How can a small protein grip a surface that is partly greasy and partly polar? On the anti-sigma factor antagonist from Rhodococcus, the site is a largely helical patch where valines and leucines mingle with serines, threonines and charged side chains. A binder must cover the hydrocarbon while offering partners to the polar groups it takes away from water.

The target sequence: MRDQPASKGFEVDVSDLDGVAVVSVRGSLDLASAPRLSETAYPAAEVASNGLVFDLTGVQFMSSSGVTVLVRTIDLLPDGASAAIVASQPAVQRPITLSGLDRVITTVPDVASAIEFVSPATPNR

The starting design, a helical minibinder of 64 residues: PIPPNSTSGRYARQLVVQAQHGDADTVDFIAQGLLSLKKDDPEQYRRAKDPVRTAIREYRKRNN

The two are predicted to dock like this:
Amino acid sequence: MRDQPASKGFEVDVSDLDGVAVVSVRGSLDLASAPRLSETAYPAAEVASNGLVFDLTGVQFMSSSGVTVLVRTIDLLPDGASAAIVASQPAVQRPITLSGLDRVITTVPDVASAIEFVSPATPNR
Amino acid sequence: PIPPNSTSGRYARQLVVQAQHGDADTVDFIAQGLLSLKKDDPEQYRRAKDPVRTAIREYRKRNN
């Protein structure tokens, strides 16, 4: 049942939504695809002065390699910028909970909530 | 070394906490996370490896 064509079905896109960098991920985020995520996400994070959102709603599976890339990406944010993770599926929520990542990085169920959280218009959370 | 306030530093510390208080599924996932950290952030791996391994060992003693 579990199909793992490593990086073949994996996609990463960066867009701007209300001044916030939104990194959208689709497919399986695992050891094979994690480098593909970092190639896109790291540069995006370095210039994301208004905040960064990981949209993981299209992710079907996430390993601990994926969690580590998320963490490292957020380390690259400019001072004062915030990040949030959008996760709505158990395949993503469970790794976040098991690793305790939700105690480190804000996790919300939808992109709109993530934008509200990271946006400079709401600096005090 | 990565500053203590870094996301990687906070994550590494959180791995120790999760291992100390987690169940069997948590412990398995944390062990994998430590290996991922070795690849992606060797400095944080070096700081976390012994506390994490100790926490896993203590979990196994409690849940024998």

All structures and binding outcomes here are computed predictions, not measurements. Each round makes substitutions in the best binder so far, called the template, and is compared with it.

Round 1. In the binder's first helix, Arg10 lies against target Val104 and hydrogen-bonds to its backbone, while Gln18 bonds to the backbone of target Thr97 and Leu98. What happens with Arg10 to Trp and Gln18 to Phe?

Result: Predicted affinity decreases, and the binder cannot be placed reliably. Phenylalanine cannot make glutamine's side-chain hydrogen bonds, a plausible cost, though the tryptophan may also contribute.

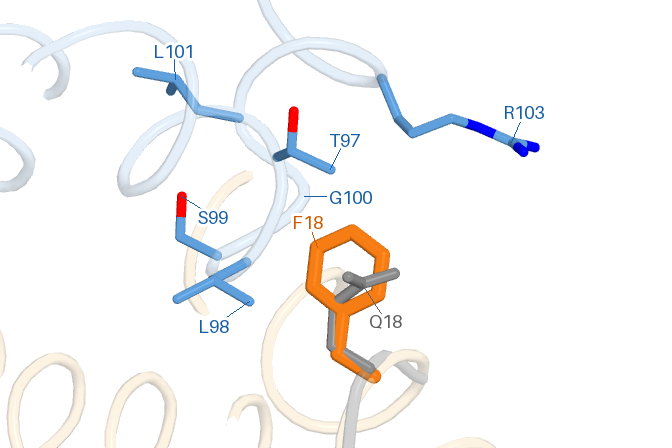
Gln18 to Phe, overlaid on the earlier pose, with the old side chain gray, the new one orange and target residues including Thr97 and Leu98 blue. Only one of the repeated predictions is pictured each time, with dashes for its possible hydrogen bonds; a bond that most other predictions lack is treated as absent in the text.

Round 2. Binder Thr7 touches target Val71, Ile74 and Ile105, and binder Tyr11 covers target Val67, Val71 and Ser99. How do Thr7 to Ser and Tyr11 to Lys fare?

Result: Computed binding goes down, with no dependable pose. Removing a methyl group and trading a ring for a charge could each be costly against this mostly nonpolar patch.

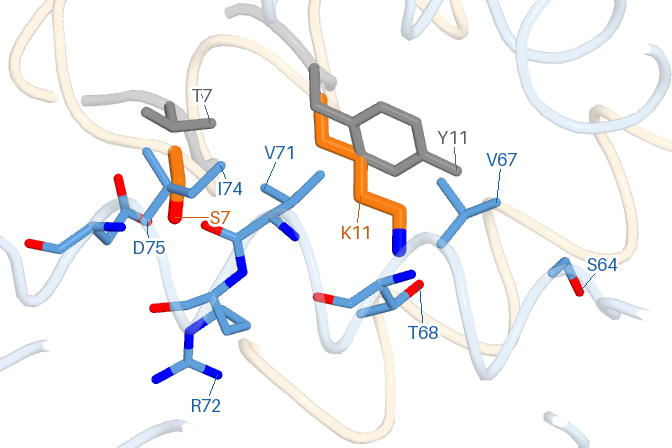
Thr7 to Ser and Tyr11 to Lys, overlaid on the earlier pose near target Val67, Val71 and Ile74.

Round 3. Binder Lys38, in the second helix, and Gln44, in the third, make no lasting contact with the target. What of Lys38 to Phe with Gln44 to Gly?

Result: Predicted affinity increases, and this becomes the template. Neither new residue engages the target, but binder Tyr11 now reaches target Leu101 and binder Phe29 reaches target Val67, while binder Asp40 lets go. The effect is presumably indirect.

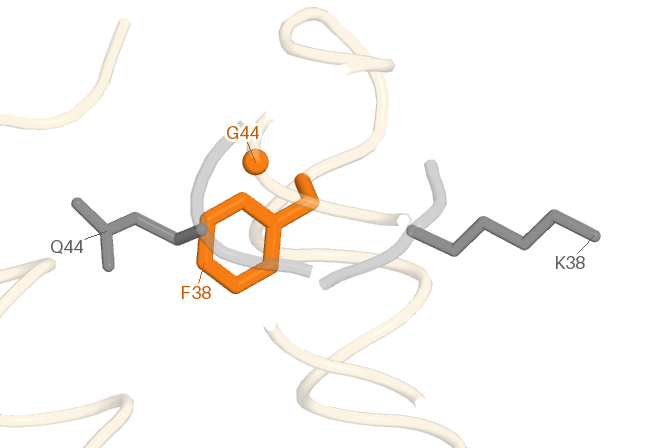
Lys38 to Phe and Gln44 to Gly, with no target residue near enough to draw.

Round 4. In the binder's second helix, Val27 is off the interface and the Gly33 backbone bonds to target Ser64. What follows from Val27 to Ile and Gly33 to Val?

Result: Computed binding is about the same, so the template stays. Val33 meets target Ser64 and Val67, but binder Arg10 leaves target Val104; gains and losses may cancel.

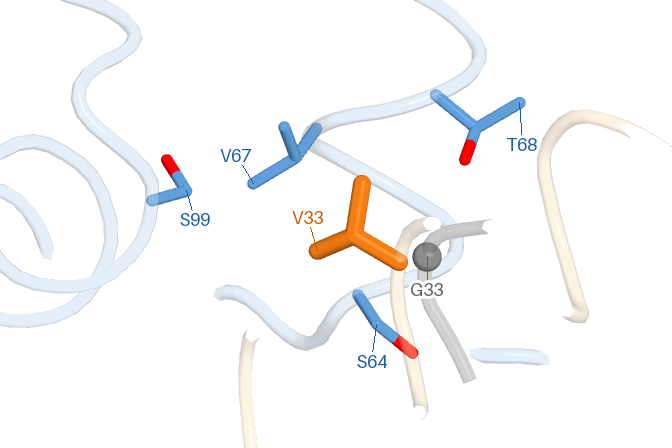
Gly33 to Val beside target Ser64 and Val67.

Round 5. What if Gly33 to Val, beside target Ser64, comes instead with Val52 to Ile, at a third-helix position outside the interface?

Result: Predicted affinity again holds level, and the template is kept. The same contacts shift, suggesting that the shared valine drives the rearrangement.

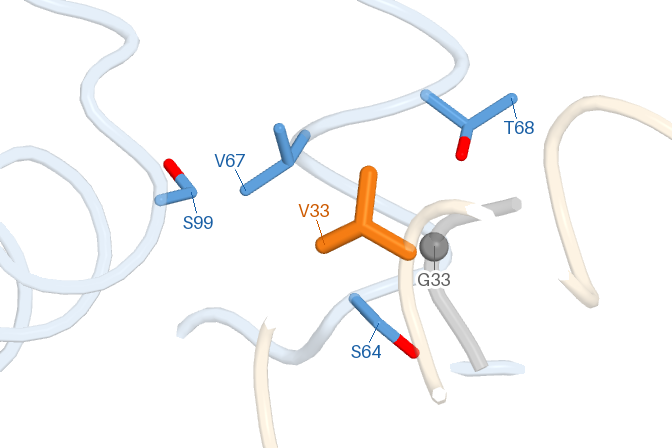
Gly33 to Val with target Ser64, Val67 and Thr68.

Round 6. Binder Gln18 bonds to the target backbone and rests on target Ser99 and Gly100; binder Ser36 touches target Thr68. What do Gln18 to Leu and Ser36 to Lys do?

Result: The pair is strongly disfavored by the calculation, which finds no convincing pose. Losing the Gln18 amide is again a suspect, as is fitting a long, charged lysine where serine sat.

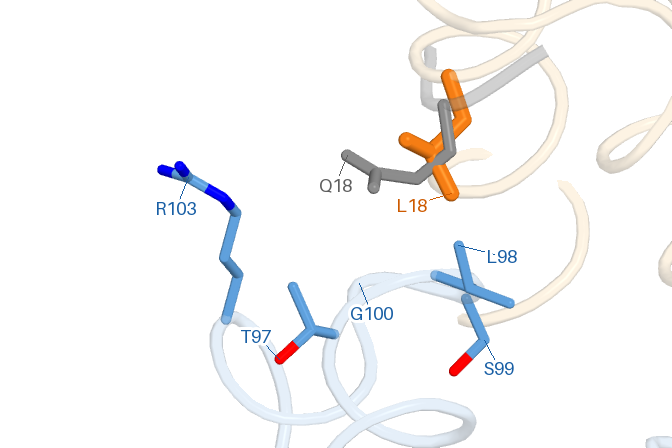
Gln18 to Leu, overlaid on the earlier pose near target Thr97, Leu98 and Ser99.

Round 7. Binder Tyr11 sits against target Val67, Val71, Ser99 and Leu101. What does Tyr11 to Phe, which removes just the hydroxyl, do alone?

Result: Predicted affinity is lower. The ring keeps the same neighbours, so its own contacts do not explain the drop, although binder Phe29 loses a backbone hydrogen bond to target Ser64.

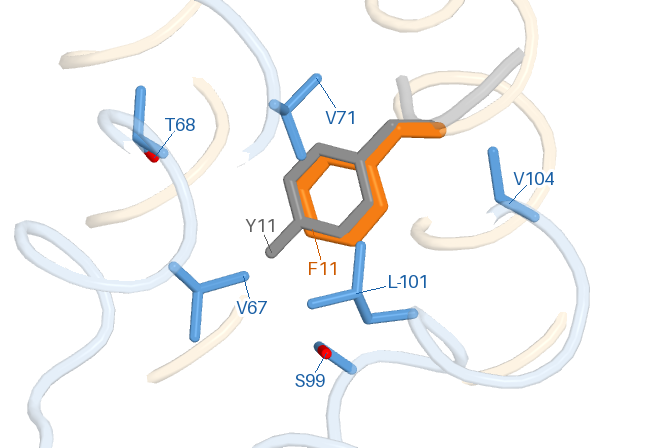
Tyr11 to Phe among target Val67, Val71, Ser99 and Leu101.

Round 8. Binder Ser8 hydrogen-bonds to target Asp75 through both backbone and side chain. How does Ser8 to Glu turn out?

Result: The variant is a poorer predicted binder. Glu8 forms a salt bridge with target Arg72, but also brings negative charge close to Asp75. Repulsion and the lost hydroxyl bond probably outweigh the new attraction.

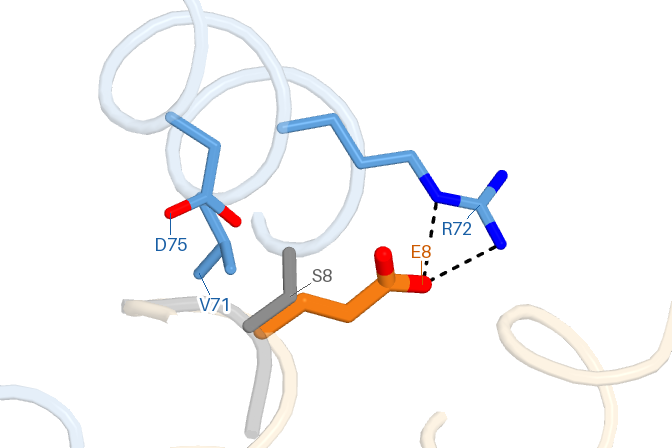
Ser8 to Glu near target Val71, Arg72 and Asp75.

Round 9. Binder Phe29 spreads over target Ser63, Ser64, Val67, Pro95 and Ser99, while binder Ser36 and Leu37 touch target Thr68. What comes of Phe29 to Val, Ser36 to Asn and Leu37 to Tyr?

Result: Computed binding goes down sharply, and the binder's placement is uncertain. Valine is probably too small to replace the ring, though the other substitutions may share the blame.

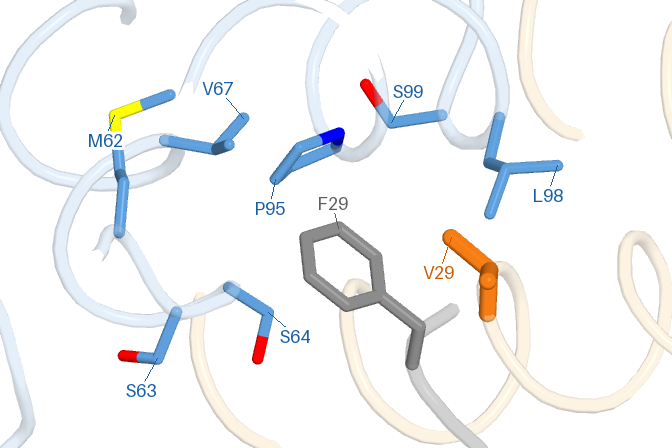
Phe29 to Val near target Ser64, Val67, Pro95 and Ser99.

Round 10. Binder Arg10 holds target Val104, binder Tyr11 covers the patch around target Val67, and binder Gly33 bonds to target Ser64. What about Arg10 to Lys, Tyr11 to Phe and Gly33 to Val together?

Result: Predicted affinity is higher, and all three enter the template. Lys10 only grazes Val104, Phe11 keeps the ring's contacts, and Val33 rests on Ser64. These contacts do not explain the gain, but a substitution disfavored alone can evidently belong to a favored combination.

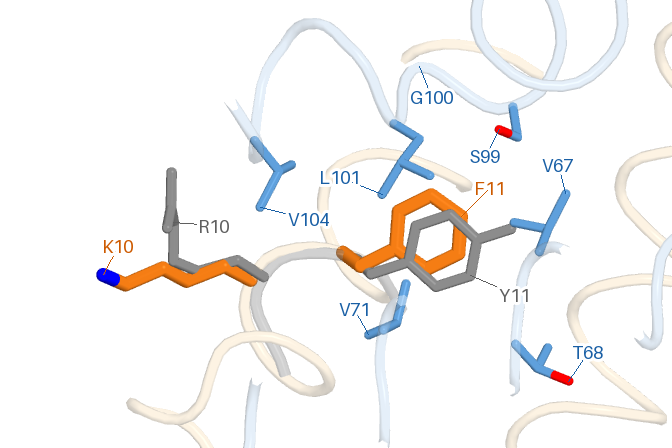
Tyr11 to Phe and Arg10 to Lys near target Val67, Val71 and Val104.

Round 11. Binder Phe11 occupies that same patch, and binder Gln32 just brushes target Ser64. Where do Phe11 to Tyr and Gln32 to Glu lead?

Result: Predicted affinity decreases, even though Tyr11 adds hydrogen bonds to target Ser99. Glu32 still makes only glancing contact. The new bonds may not repay the cost of shedding water, or the added charge may be unhelpful.

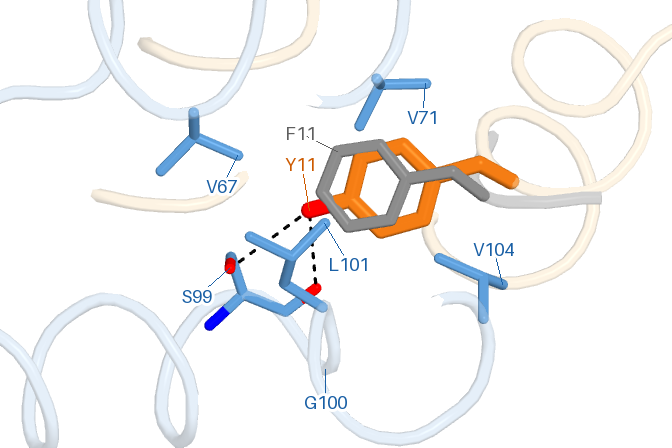
Phe11 to Tyr beside target Ser99, Leu101 and Val104.

Round 12. Binder Ser8 bonds to target Asp75, binder Gln14 lies along target Gly100, Arg103 and Val104, and the binder's loop residue Asp40 has no regular target partner. How do Ser8 to Ala, Gln14 to Met and Asp40 to Asn compare?

Result: This set is disfavored by the calculation. Met14 keeps glutamine's neighbours, but Ala8 retains only the backbone bond to Asp75, and binder Gln18 loses its bond to target Thr97. The missing hydrogen bonds are a plausible cause.

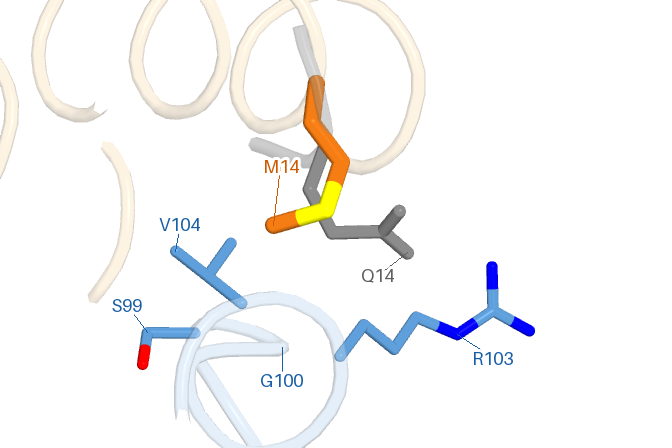
Gln14 to Met beside target Gly100, Arg103 and Val104.

Round 13. Lys49, in the binder's third helix, makes no persistent target contact. What does Lys49 to Ile do?

Result: Computed binding goes up, and Ile49 joins the template. It too stays off the target, and binder Phe29 even loses touch with target Leu98. The contacts offer no explanation; an effect on the binder's own fold is possible.

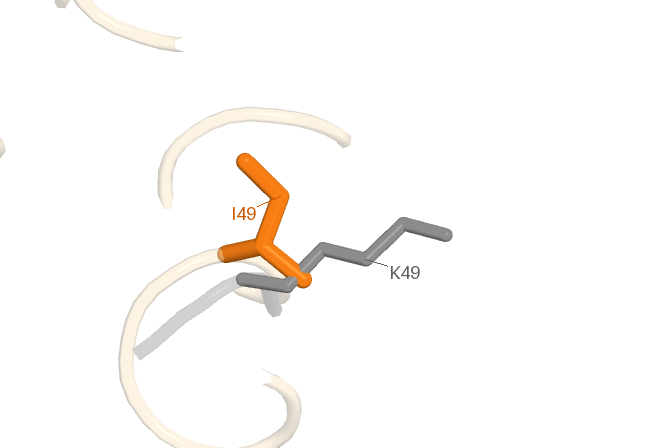
Lys49 to Ile, with no target residue within drawing range.

Round 14. Binder Thr7 nestles against target Ile74 and Ile105, and binder Ser36 hydrogen-bonds to target Thr68. What happens with Thr7 to Arg and Ser36 to Tyr?

Result: Predicted affinity is far lower. Arg7 bonds to the Ile74 backbone but leaves Ile105, while Tyr36 touches target Leu31, Ser65 and Thr68 without serine's hydrogen bond. One or both positions probably suit a small side chain.

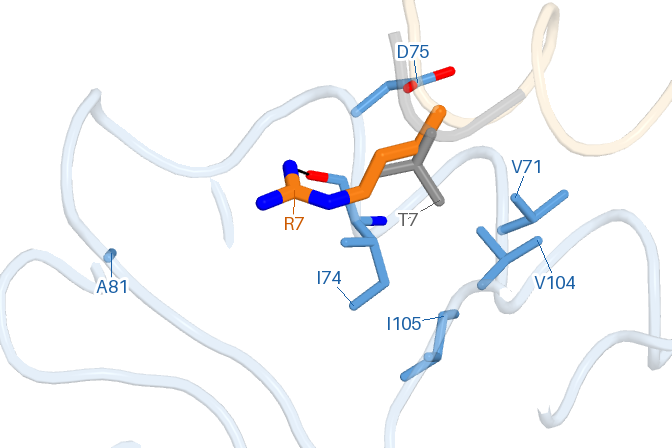
Thr7 to Arg near target Ile74, Asp75 and Ile105.

Round 15. Binder Lys10 skims target Val104, and binder Gln14 contacts target Gly100, Arg103 and Val104. What is the effect of Lys10 to Leu and Gln14 to Tyr?

Result: This is a much poorer predicted binder. Leu10 has no stable contact, Tyr14 keeps only Val104, and binder Gln18 no longer rests on target Ser99 and Gly100. The rigid ring may fit badly where flexible glutamine or methionine can lie along the surface.

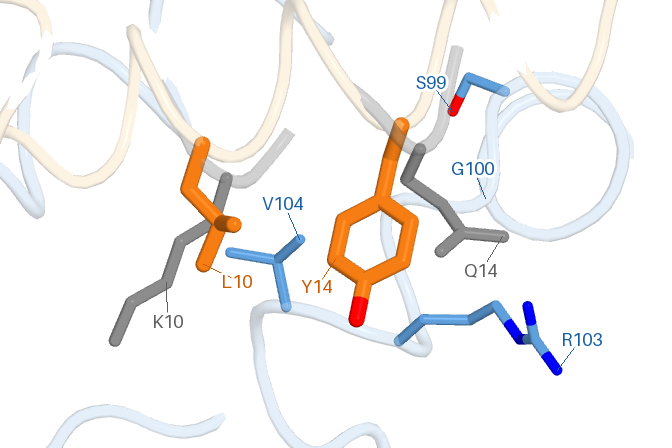
Gln14 to Tyr and Lys10 to Leu near target Gly100, Arg103 and Val104.

Round 16. Binder Asp50 lies in the third helix, outside the interface. What about Asp50 to Glu?

Result: Computed binding is essentially unchanged, and the template stands. Glu50 keeps the charge and likewise finds no target partner.

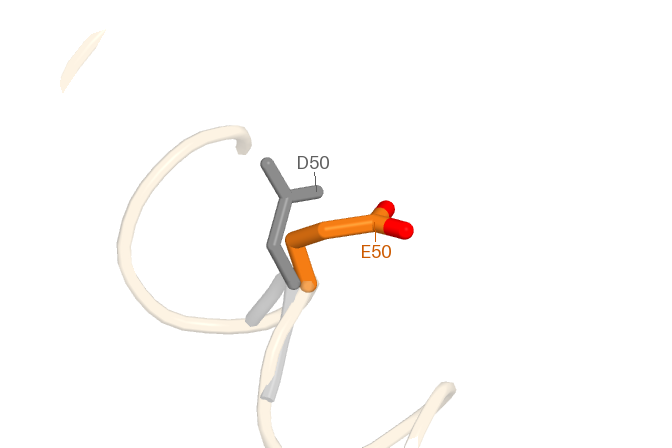
Asp50 to Glu, with no target residue close enough to show.

Round 17. Binder Val27 has no steady partner on the target, and binder Ile30 lightly touches target Leu98. How do Val27 to Ile and Ile30 to Ala fare?

Result: The pair is favored by the calculation and carried forward. Neither new residue holds the target, but binder Phe29 regains target Val67 and Leu98, and binder Asp25 recovers a salt bridge with target Arg94, while packing on target Thr68 loosens. The smaller alanine may let the helix settle differently, though its effect is not isolated.

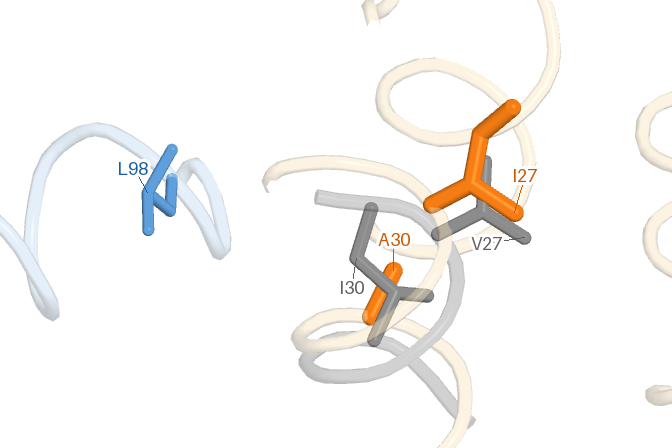
Ile30 to Ala and Val27 to Ile with target Leu98.

Round 18. Binder Phe38, Asp50 and Val52 all lack lasting target contacts. What follows from Phe38 to Lys, Asp50 to Thr and Val52 to Ile?

Result: Predicted affinity stays about level, and the template is retained. The new residues remain off the target, while binder Ser36 switches its hydrogen bond from target Thr68 to Ser64. Phe38 seems dispensable in this setting.

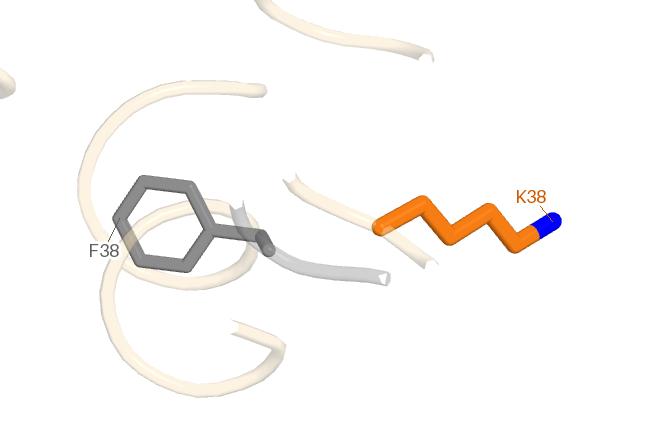
Phe38 to Lys, with no target residue near enough to appear.

The best design is therefore the template from round 17, a far better predicted binder than the start. It carries Arg10 to Lys, Tyr11 to Phe, Val27 to Ile, Ile30 to Ala, Gly33 to Val, Lys38 to Phe, Gln44 to Gly and Lys49 to Ile.

Its sequence: PIPPNSTSGKFARQLVVQAQHGDADTIDFAAQVLLSLFKDDPEGYRRAIDPVRTAIREYRKRNN

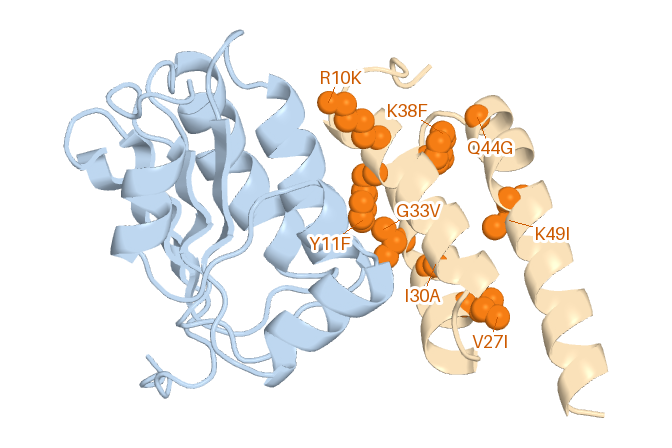
The final complex, with the target pale blue, the binder pale orange and side chains that differ from the start as orange spheres.

So what does this target want? The predictions favor aromatic rings at binder position 11, over target Val67, Val71 and Leu101, and at binder position 29, over target Ser64, Val67, Pro95 and Leu98. Neither tyrosine nor phenylalanine is consistently preferred at 11. Around the rings, they favor keeping well-matched polar groups on the binder: Ser8 for target Asp75, Gln18 for the backbone of target Thr97 and Leu98, and Ser36 for target Thr68, along with a compact Thr7 and a flexible Gln14. Much of this rests on grouped substitutions, so individual roles remain inferences.

The calculations disfavor a negative charge beside target Asp75, and variants that remove either ring, strip the amide from binder position 18, or put bulky residues at binder positions 7, 14 or 36. The predicted gains come mostly from keeping that interface chemistry and adjusting residues at its edge or away from it.